Interviewer: The target is a DUF5675 family protein from Maridesulfovibrio, and the starting design is an 89-residue minibinder.

Target sequence: MKKLPPLDAFILRQPSTDQGTLGVLTIPEVNFKCFTIELPWLDNANGISCVPIGIYKLILRWSDHWKSYVYQFVRVPGRTAVQAHWGNVAGDKSKNFKSHSKGCVLLGSMVCQIWGQLAVGNSKNTFRKFLAATYGRDLLLEIREA

Starting design: SLNKDLKKIFSEFIKKLYEGKESEEKLIKKFSKKLAKKLGKNPDEVFEIAKERLKKIREANGDIEPPKLEEVLWAALETDFGDFDDFFD

Co-folded model of the target and the binder:
């Protein structure tokens, strides 16, 4: 049986803050929607910035770090190992905010505060619902600014 | 715990599915009875849902390696029947 084509997915970001960049992820074909949080935009600096706006291919790939399948960005200029997975916070560590991300997109079902810091909640469960909705298909993800 | 028991049952089902020594329908039925018992659900309903989820995953991915099928199917069944795992520790 032939593999289905990639799903079209979209993140609409809000303006970056030192506590992170909130967004909304949608996949219209499968009626999936959740919140996202990414690092602040810091000129695509590796390990400290969210990725540039644009269109990316993501594939579901094994991660030894996570001991799990996560969505891996196939190609990001100037970056390696950018993923979509679970985590709650993505703040600028140079300003003493906490981060679970080194450039990855973190999914959640709600916007909340953790440690008094902007966060997304219910992240791992949201990632598993994301995985259930996609059936593990490749994604074409367009990241835009509001 | 329930999550640990379910994971053992599920992993054994996936292993047997790829060994190819038993009919797939019999394996899904055996798995579904065990899952239904643990969840307090109707085994025929669980069977039909699991069968459909497996079909859809294969349609979406074509040939799929065992660990990937295991993870995607587990996520789908958790969505259908409630959270099996503790994700926040």
């Amino acid at each position: 049986m032939k593999k289905l084509p990639p799903l079209d997915a979209f993140i609409l970001r809000q303006p970056s803050t030192d506590q992170g960049t909130l967004g909304v992820l949608t996949i219209p074909e499968v009626n999936f929607k959740c919140f996202t949080i990414e690092l602040p935009w810091l000129d695509n600096a590796n390990g400290i910035s969210c990725v540039p706006i644009g269109i990316y291919k993501l594939i579901l790939r094994w991660s030894d770090h996570w001991k799990s399948y996560v969505y891996q960005f196939v190609r990001v200029p100037g970056r390696t190992a950018v993923q979509a997975h679970w985590g709650n916070v993505a703040g600028d560590k140079s300003k003493n905010f906490k981060s679970h991300s080194k450039g990855c997109v973190l999914l959640g079902s709600m916007v909340c505060q953790i440690w008094g810091q902007l966060a997304v909640g219910n992240s791992k469960n949201t990632f598993r619902k994301f995985l259930a909705a996609t059936y593990g298909r490749d994604l074409l993800l367009e990241i835009r600014e509001a | 715990s329930l999550n640990k028991d379910l994971k053992k049952i599920f992993s054994e089902f996936i292993k047997k599915l790829y060994e190819g020594k038993e009919s797939e329908e019999k394996l899904i039925k055996k798995f579904s009875k065990k899952l239904a018992k643990k969840l307090g659900k109707n085994p025929d309903e669980v069977f039909e849902i699991a069968k459909e989820r497996l079909k859809k995953i294969r349609e979406a991915n074509g040939d799929i390696e065992p660990p990937k099928l295991e993870e995607v199917l587990w996520a789908a069944l958790e969505t259908d029947f409630g959270d099996f795992d503790d994700f926040f520790d």

How does the binder sit?

Designer: Its helix 3 lies against the target's Tyr135 loop and reaches the target's N-terminus. Helix 4 runs from the target's strand residues Leu60, Ser68 and Tyr69 to the target helix bearing Arg128, Leu131 and Ala132. The binder's acidic tail lies by the target's Lys124 and Arg128. These structures and all binding effects are predictions, not measurements, and may be mistaken.

Interviewer: Each round tests a change against the parent, the best design so far. What does p.Glu71Arg do in helix 4?

Designer: It ranks about the same, so the parent stays. Glu71 hydrogen-bonds to the target's Ser68 and the backbone of its Tyr69. Arginine loses those bonds but still touches Tyr69 and reaches the target's Leu131, while the binder's Ala75 leaves the target's Arg128. New packing may offset the losses.

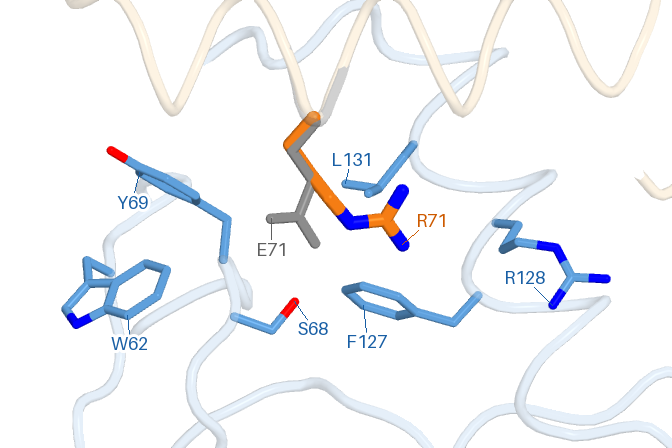
The p.Glu71Arg change, with the old side chain gray, the new one orange and target residues, including Ser68, Tyr69 and Leu131, blue. Dashes in these pictures mark polar contacts in a single prediction; the text counts only contacts that most of the models share.

Interviewer: And p.Phe87Trp, in the tail?

Designer: The ranking hardly moves. Phenylalanine rests on the target's Lys124, and the larger ring also reaches its Arg128. The binder's Asp89 picks up the target's Asn122, but binder Pro67 loses target Tyr69, and binder Ala75 replaces Thr79 against target Ala132. Contacts shift without a net gain, so phenylalanine stays.

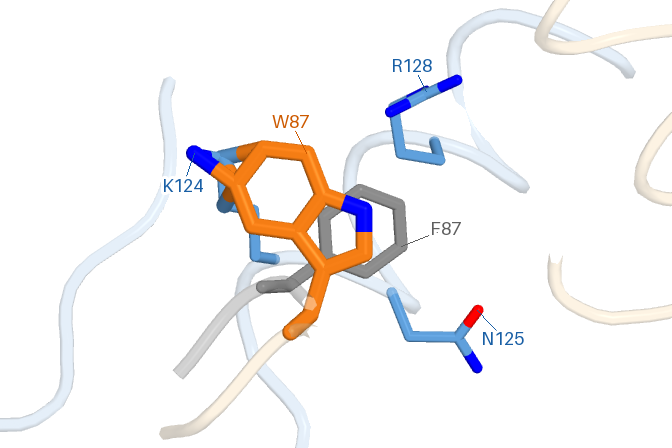
The p.Phe87Trp change with target Lys124, Asn125 and Arg128.

Interviewer: What about p.Glu71Tyr, back in helix 4?

Designer: It comes out level with the parent and is not kept. Tyrosine preserves glutamate's hydrogen bonds to the target's Ser68 and Tyr69 backbone and adds packing against its Leu131. The binder's Asp86 gains salt bridges to target Lys124 and Arg128, while binder Ala75 loses Arg128. A busier interface need not rank higher.

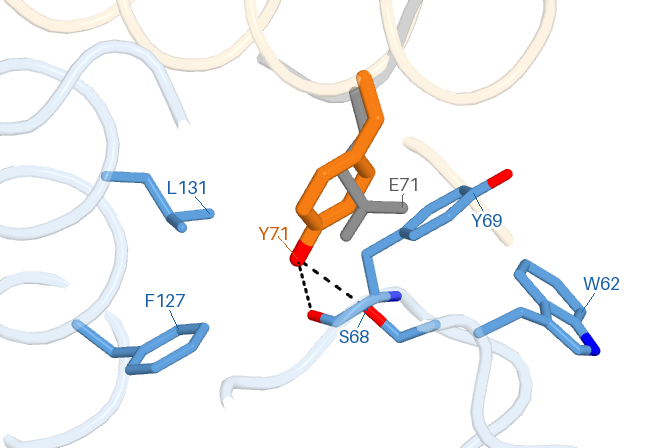
The p.Glu71Tyr change with target Trp62, Ser68, Tyr69 and Leu131.

Interviewer: How does p.Glu59Trp fare in helix 3?

Designer: Predicted binding is essentially unchanged, and glutamate stays. It touches the target's Met1, whereas tryptophan lies against the target's Leu4. The binder's Ala75 also trades target Arg128 for Ala132, which binder Thr79 releases. The large ring seems only to exchange one N-terminal contact for another.

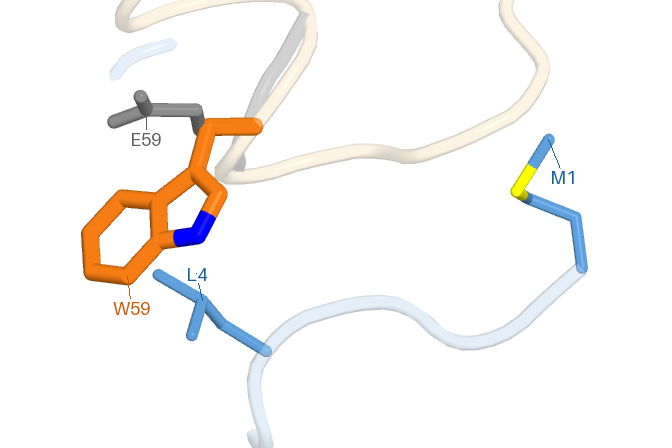
The p.Glu59Trp change with target Met1 and Leu4.

Interviewer: And next door, p.Ala60Arg?

Designer: That ranks far lower and is dropped. Ala60 makes a backbone-to-backbone hydrogen bond with the target's Leu4 and nestles against its Arg137. The variant has no reliable placement, so I can only infer that a long, positive side chain crowds this spot or is repelled by Arg137.

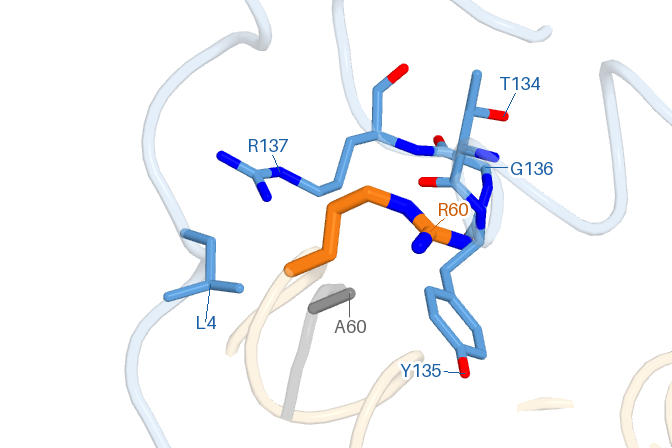
The p.Ala60Arg variant laid onto the parent's pose, with target Leu4, Tyr135 and Arg137.

Interviewer: What happens with p.Ala76Val in helix 4?

Designer: It is predicted to bind much worse, so alanine stays. Ala76 only grazes the target's Ala132, and with valine the model cannot settle on a bound arrangement. There may be no room for a branched side chain, and valine also suits helices less well than alanine.

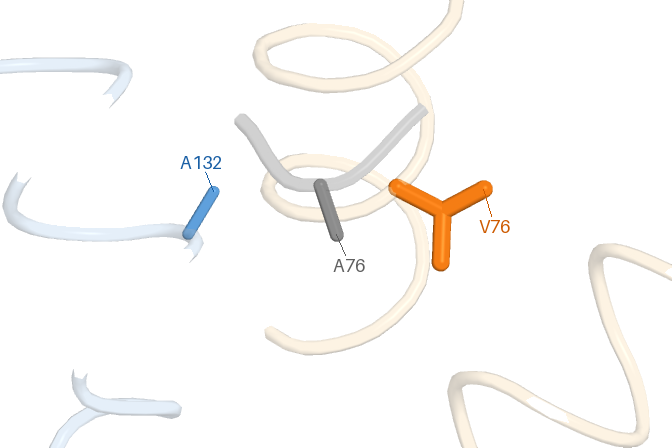
The p.Ala76Val variant laid onto the parent's pose, with target Ala132.

Interviewer: And p.Glu65Val, in the loop before helix 4?

Designer: This also ranks far below the parent and is set aside. Glu65 hydrogen-bonds to the target's Tyr69, which valine's side chain cannot do. No trustworthy complex emerges, so the cause is uncertain. It could be the missing bond or an altered loop shape.

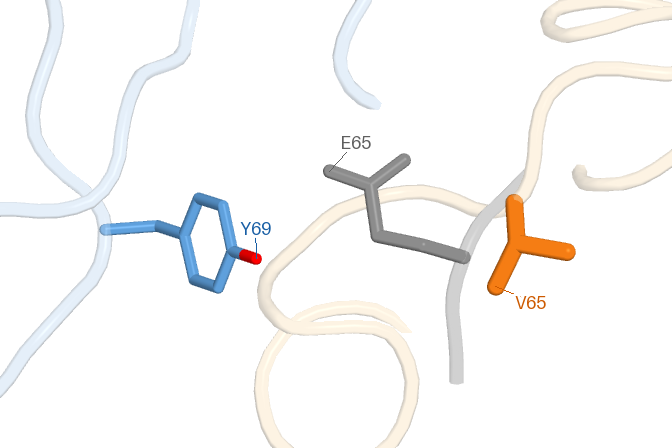
The p.Glu65Val variant laid onto the parent's pose, with target Tyr69.

Interviewer: What does p.Pro67His do, early in helix 4?

Designer: It ranks higher and becomes the parent. Proline and histidine both lie against the target's Tyr69, and further along, the binder's Ala75 takes over from Thr79 against target Ala132. Histidine may suit the aromatic neighbour, or removing proline's constraint may let the helix settle differently. The contacts don't decide between these.

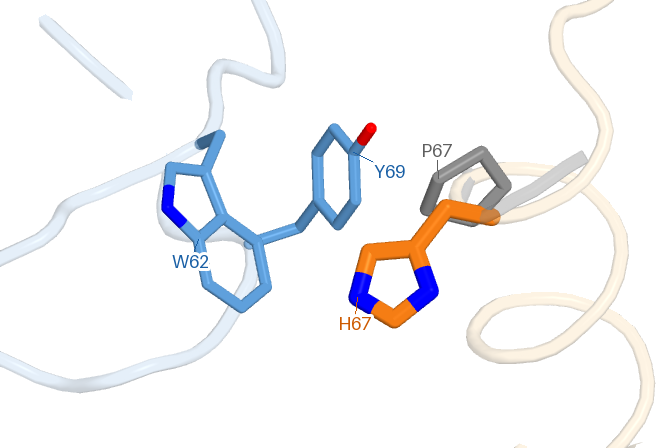
The p.Pro67His change with target Trp62 and Tyr69.

Interviewer: On that parent, how about p.Asp89Glu at the tail's tip?

Designer: There is no real difference in rank, so aspartate stays. In this parent, Asp89 touches the target's Ser123 and hydrogen-bonds to the backbone of its Lys124. Glutamate makes no lasting contact, which suggests that those interactions contribute little.

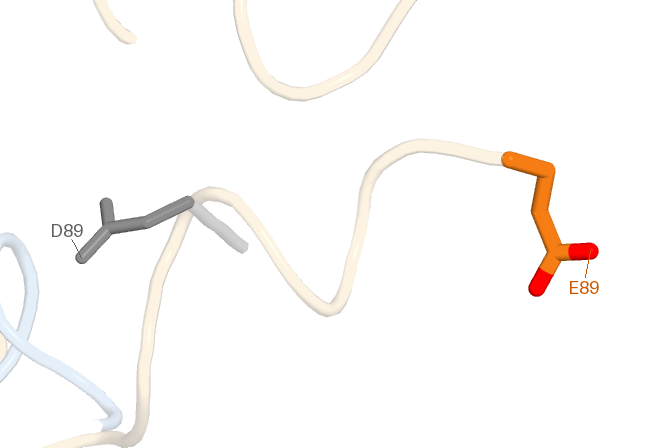
The p.Asp89Glu change, with the old binder laid onto the new pose and no target residue close enough to draw.

Interviewer: And p.Asp85Gln, also in the tail?

Designer: It ranks alongside the parent and is not carried forward. Asp85's salt bridge to the target's Arg128 disappears, and glutamine finds no steady partner. The binder's Asp86 pairs with Arg128 instead, so the neighbouring acid probably compensates.

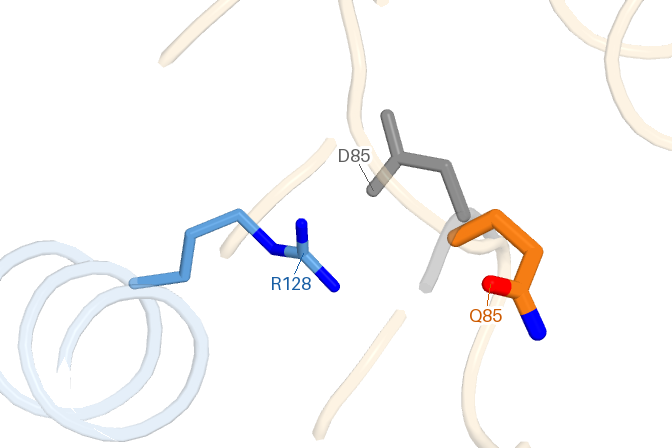
The p.Asp85Gln change with target Arg128.

Interviewer: What comes of p.Lys56Thr in helix 3?

Designer: Predicted binding gets worse, and lysine stays. Both residues touch the target's Tyr135, but with threonine the binder's Arg53 loses its hydrogen bond to that tyrosine. Lysine's long chain may hold the ring in position better than a short, branched one.

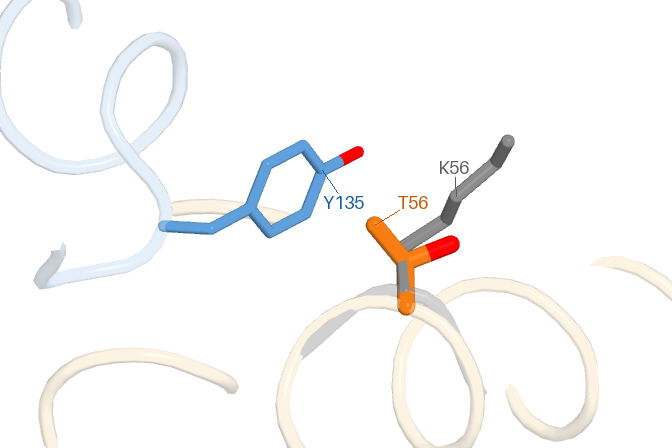
The p.Lys56Thr change with target Tyr135.

Interviewer: How about p.Glu71Gln in helix 4?

Designer: It is predicted to bind better and joins His67 in the parent. Glutamine keeps the hydrogen bonds to the target's Ser68 and Tyr69 backbone, stays against Tyr69 and reaches the target's Leu131, although the binder's His67 leaves Tyr69. A neutral amide may suit this partly greasy spot better than either charge. Tyrosine makes the same contacts without benefit on the earlier parent, so size or background may matter too.

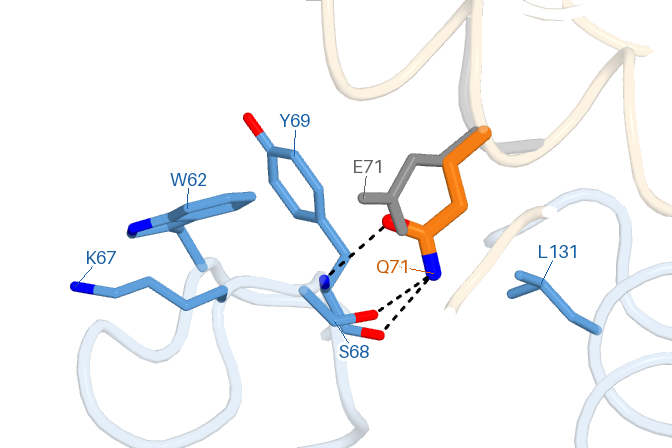
The p.Glu71Gln change with target Trp62, Ser68, Tyr69 and Leu131.

Interviewer: And p.Asn3Lys, in helix 1?

Designer: The rank holds steady, and the parent is retained. Neither asparagine nor lysine keeps any contact with the target, so the added charge presumably has little to act on.

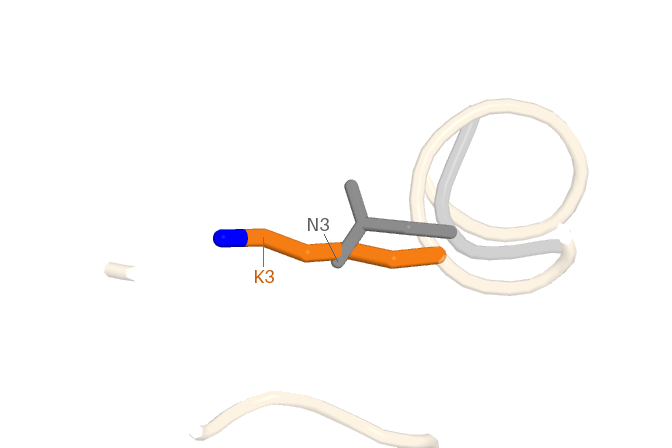
The p.Asn3Lys change, with no target residue close enough to draw.

Interviewer: What about p.Val72Tyr in helix 4?

Designer: It ranks far lower, so valine stays. In this parent, Val72 sits against the target's Leu131 and Tyr135, a hydrophobic patch suited to a compact side chain. Tyrosine yields no dependable binding pose, plausibly because its ring is too large to fit between the proteins.

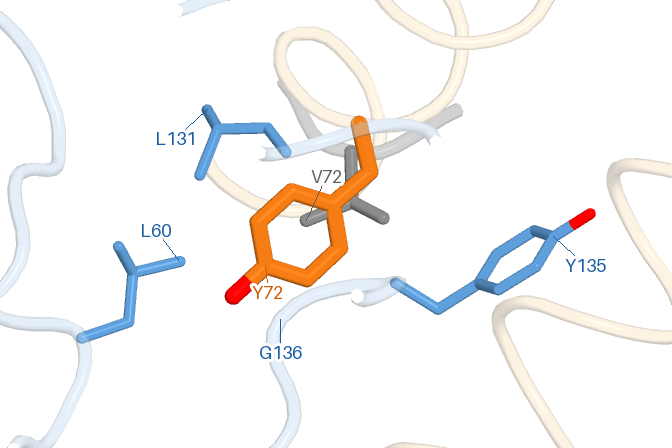
The p.Val72Tyr change with target Leu60, Leu131, Tyr135 and Gly136.

Interviewer: Returning to the tail, what does p.Asp85Gly do?

Designer: This one ranks higher and is carried forward with His67 and Gln71. In this parent, Asp85 only brushes the target's Arg128, as does glycine. The gains lie elsewhere: binder Ala75 meets target Arg128, binder Ala76 meets target Tyr135, and binder Asp86 forms a salt bridge with target Lys124. Glutamine also removes the charge, without benefit on an earlier parent, so glycine's flexibility may be what helps.

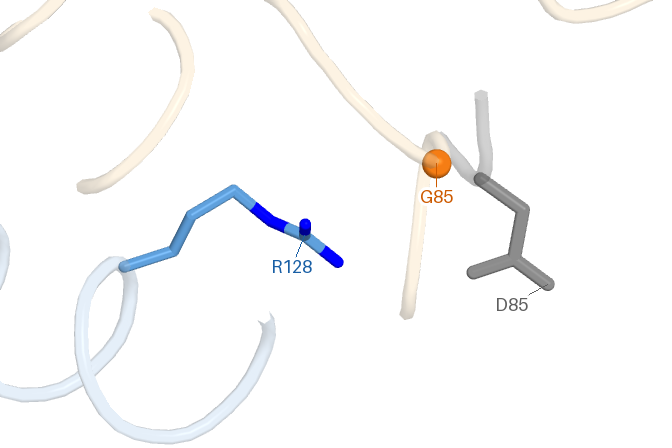
The p.Asp85Gly change with target Arg128.

Interviewer: And p.Ile57Met, in helix 3?

Designer: It is expected to bind worse and is dropped. Methionine touches the target's Tyr135, as isoleucine does. However, binder Glu59 loses its backbone hydrogen bond with target Leu4, binder Ala75 leaves target Leu131, and binder Ala76 leaves Tyr135. Isoleucine's stiffer shape may help seat both helices.

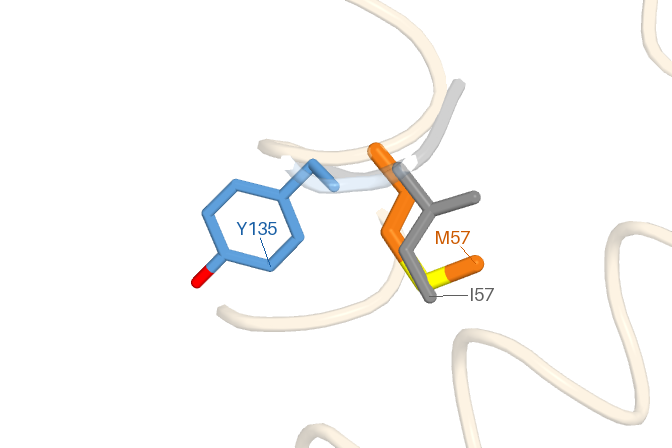
The p.Ile57Met change with target Tyr135.

Interviewer: How does p.Ala60Gly fare in the same helix?

Designer: It ranks roughly even, so alanine remains. Alanine's backbone bond with target Leu4 and its packing against target Arg137 give way to glancing contacts with both and with target Lys3. Binder Glu65 gains packing against target Tyr69, while binder Ala75 and Glu78 lose theirs against target Arg128. Taken with the arginine result, this suggests that staying small here matters more than the particular contacts.

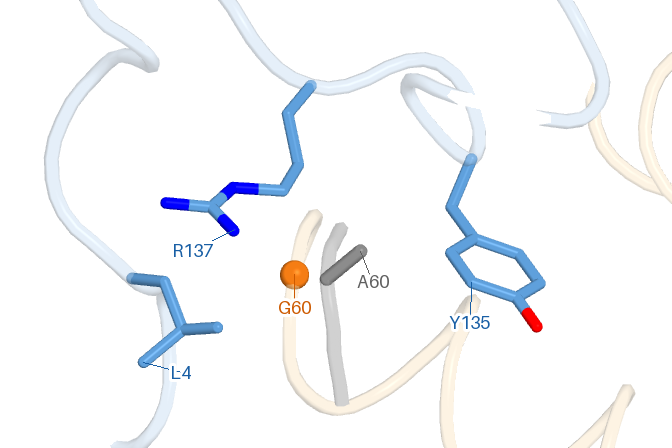
The p.Ala60Gly change with target Leu4, Tyr135 and Arg137.

Interviewer: Which design is best overall?

Designer: The one carrying p.Pro67His + p.Glu71Gln + p.Asp85Gly. It ranks far higher than the start, and its interface is predicted with confidence.

Final design: SLNKDLKKIFSEFIKKLYEGKESEEKLIKKFSKKLAKKLGKNPDEVFEIAKERLKKIREANGDIEPHKLEQVLWAALETDFGDFGDFFD

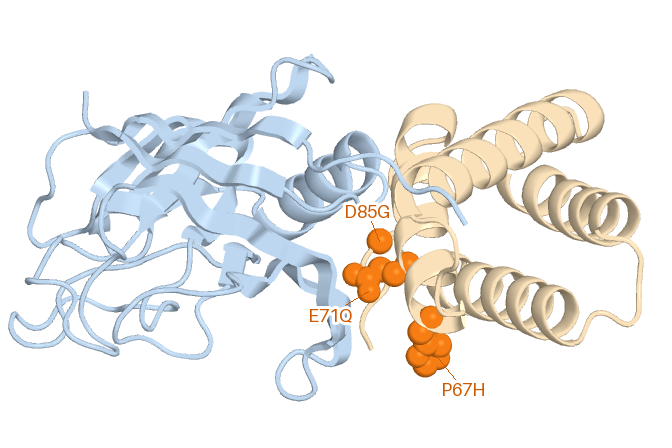
The whole final complex, with the target pale blue, the binder pale orange and the side chains that differ from the start as orange spheres.

Interviewer: So what does this target want from a binder?

Designer: The predictions favor a snug surround for the target's Tyr135. The binder's Arg53, Lys56, Ile57, Val72 and Ala76 enclose it, with Arg53 hydrogen-bonding to it and Asn61 to its backbone. Long lysine is preferred to threonine at binder position 56, and isoleucine to methionine at 57. Nearby, the backbone of binder residues 59 and 60 pairs with the target's Leu4, with a small side chain favored at 60.

At the target's Ser68 and Tyr69, they favor hydrogen-bonding partners: glutamate at binder position 65 and neutral glutamine at 71, which also reaches target Leu131. The binder's Lys68 lies across target Leu60 and Tyr69. Histidine outranks proline at binder position 67, though it keeps no steady contact in the final complex.

For the target's Lys124 and Arg128, the favored design offers acids, Glu78 and Asp86, with a flexible glycine at 85 and Ala75 tucked against the target helix.

The changes to avoid most are added bulk at binder positions 60, 72 and 76, and valine in place of the polar residue at 65. Larger rings at binder positions 59 and 87 bring no predicted gain.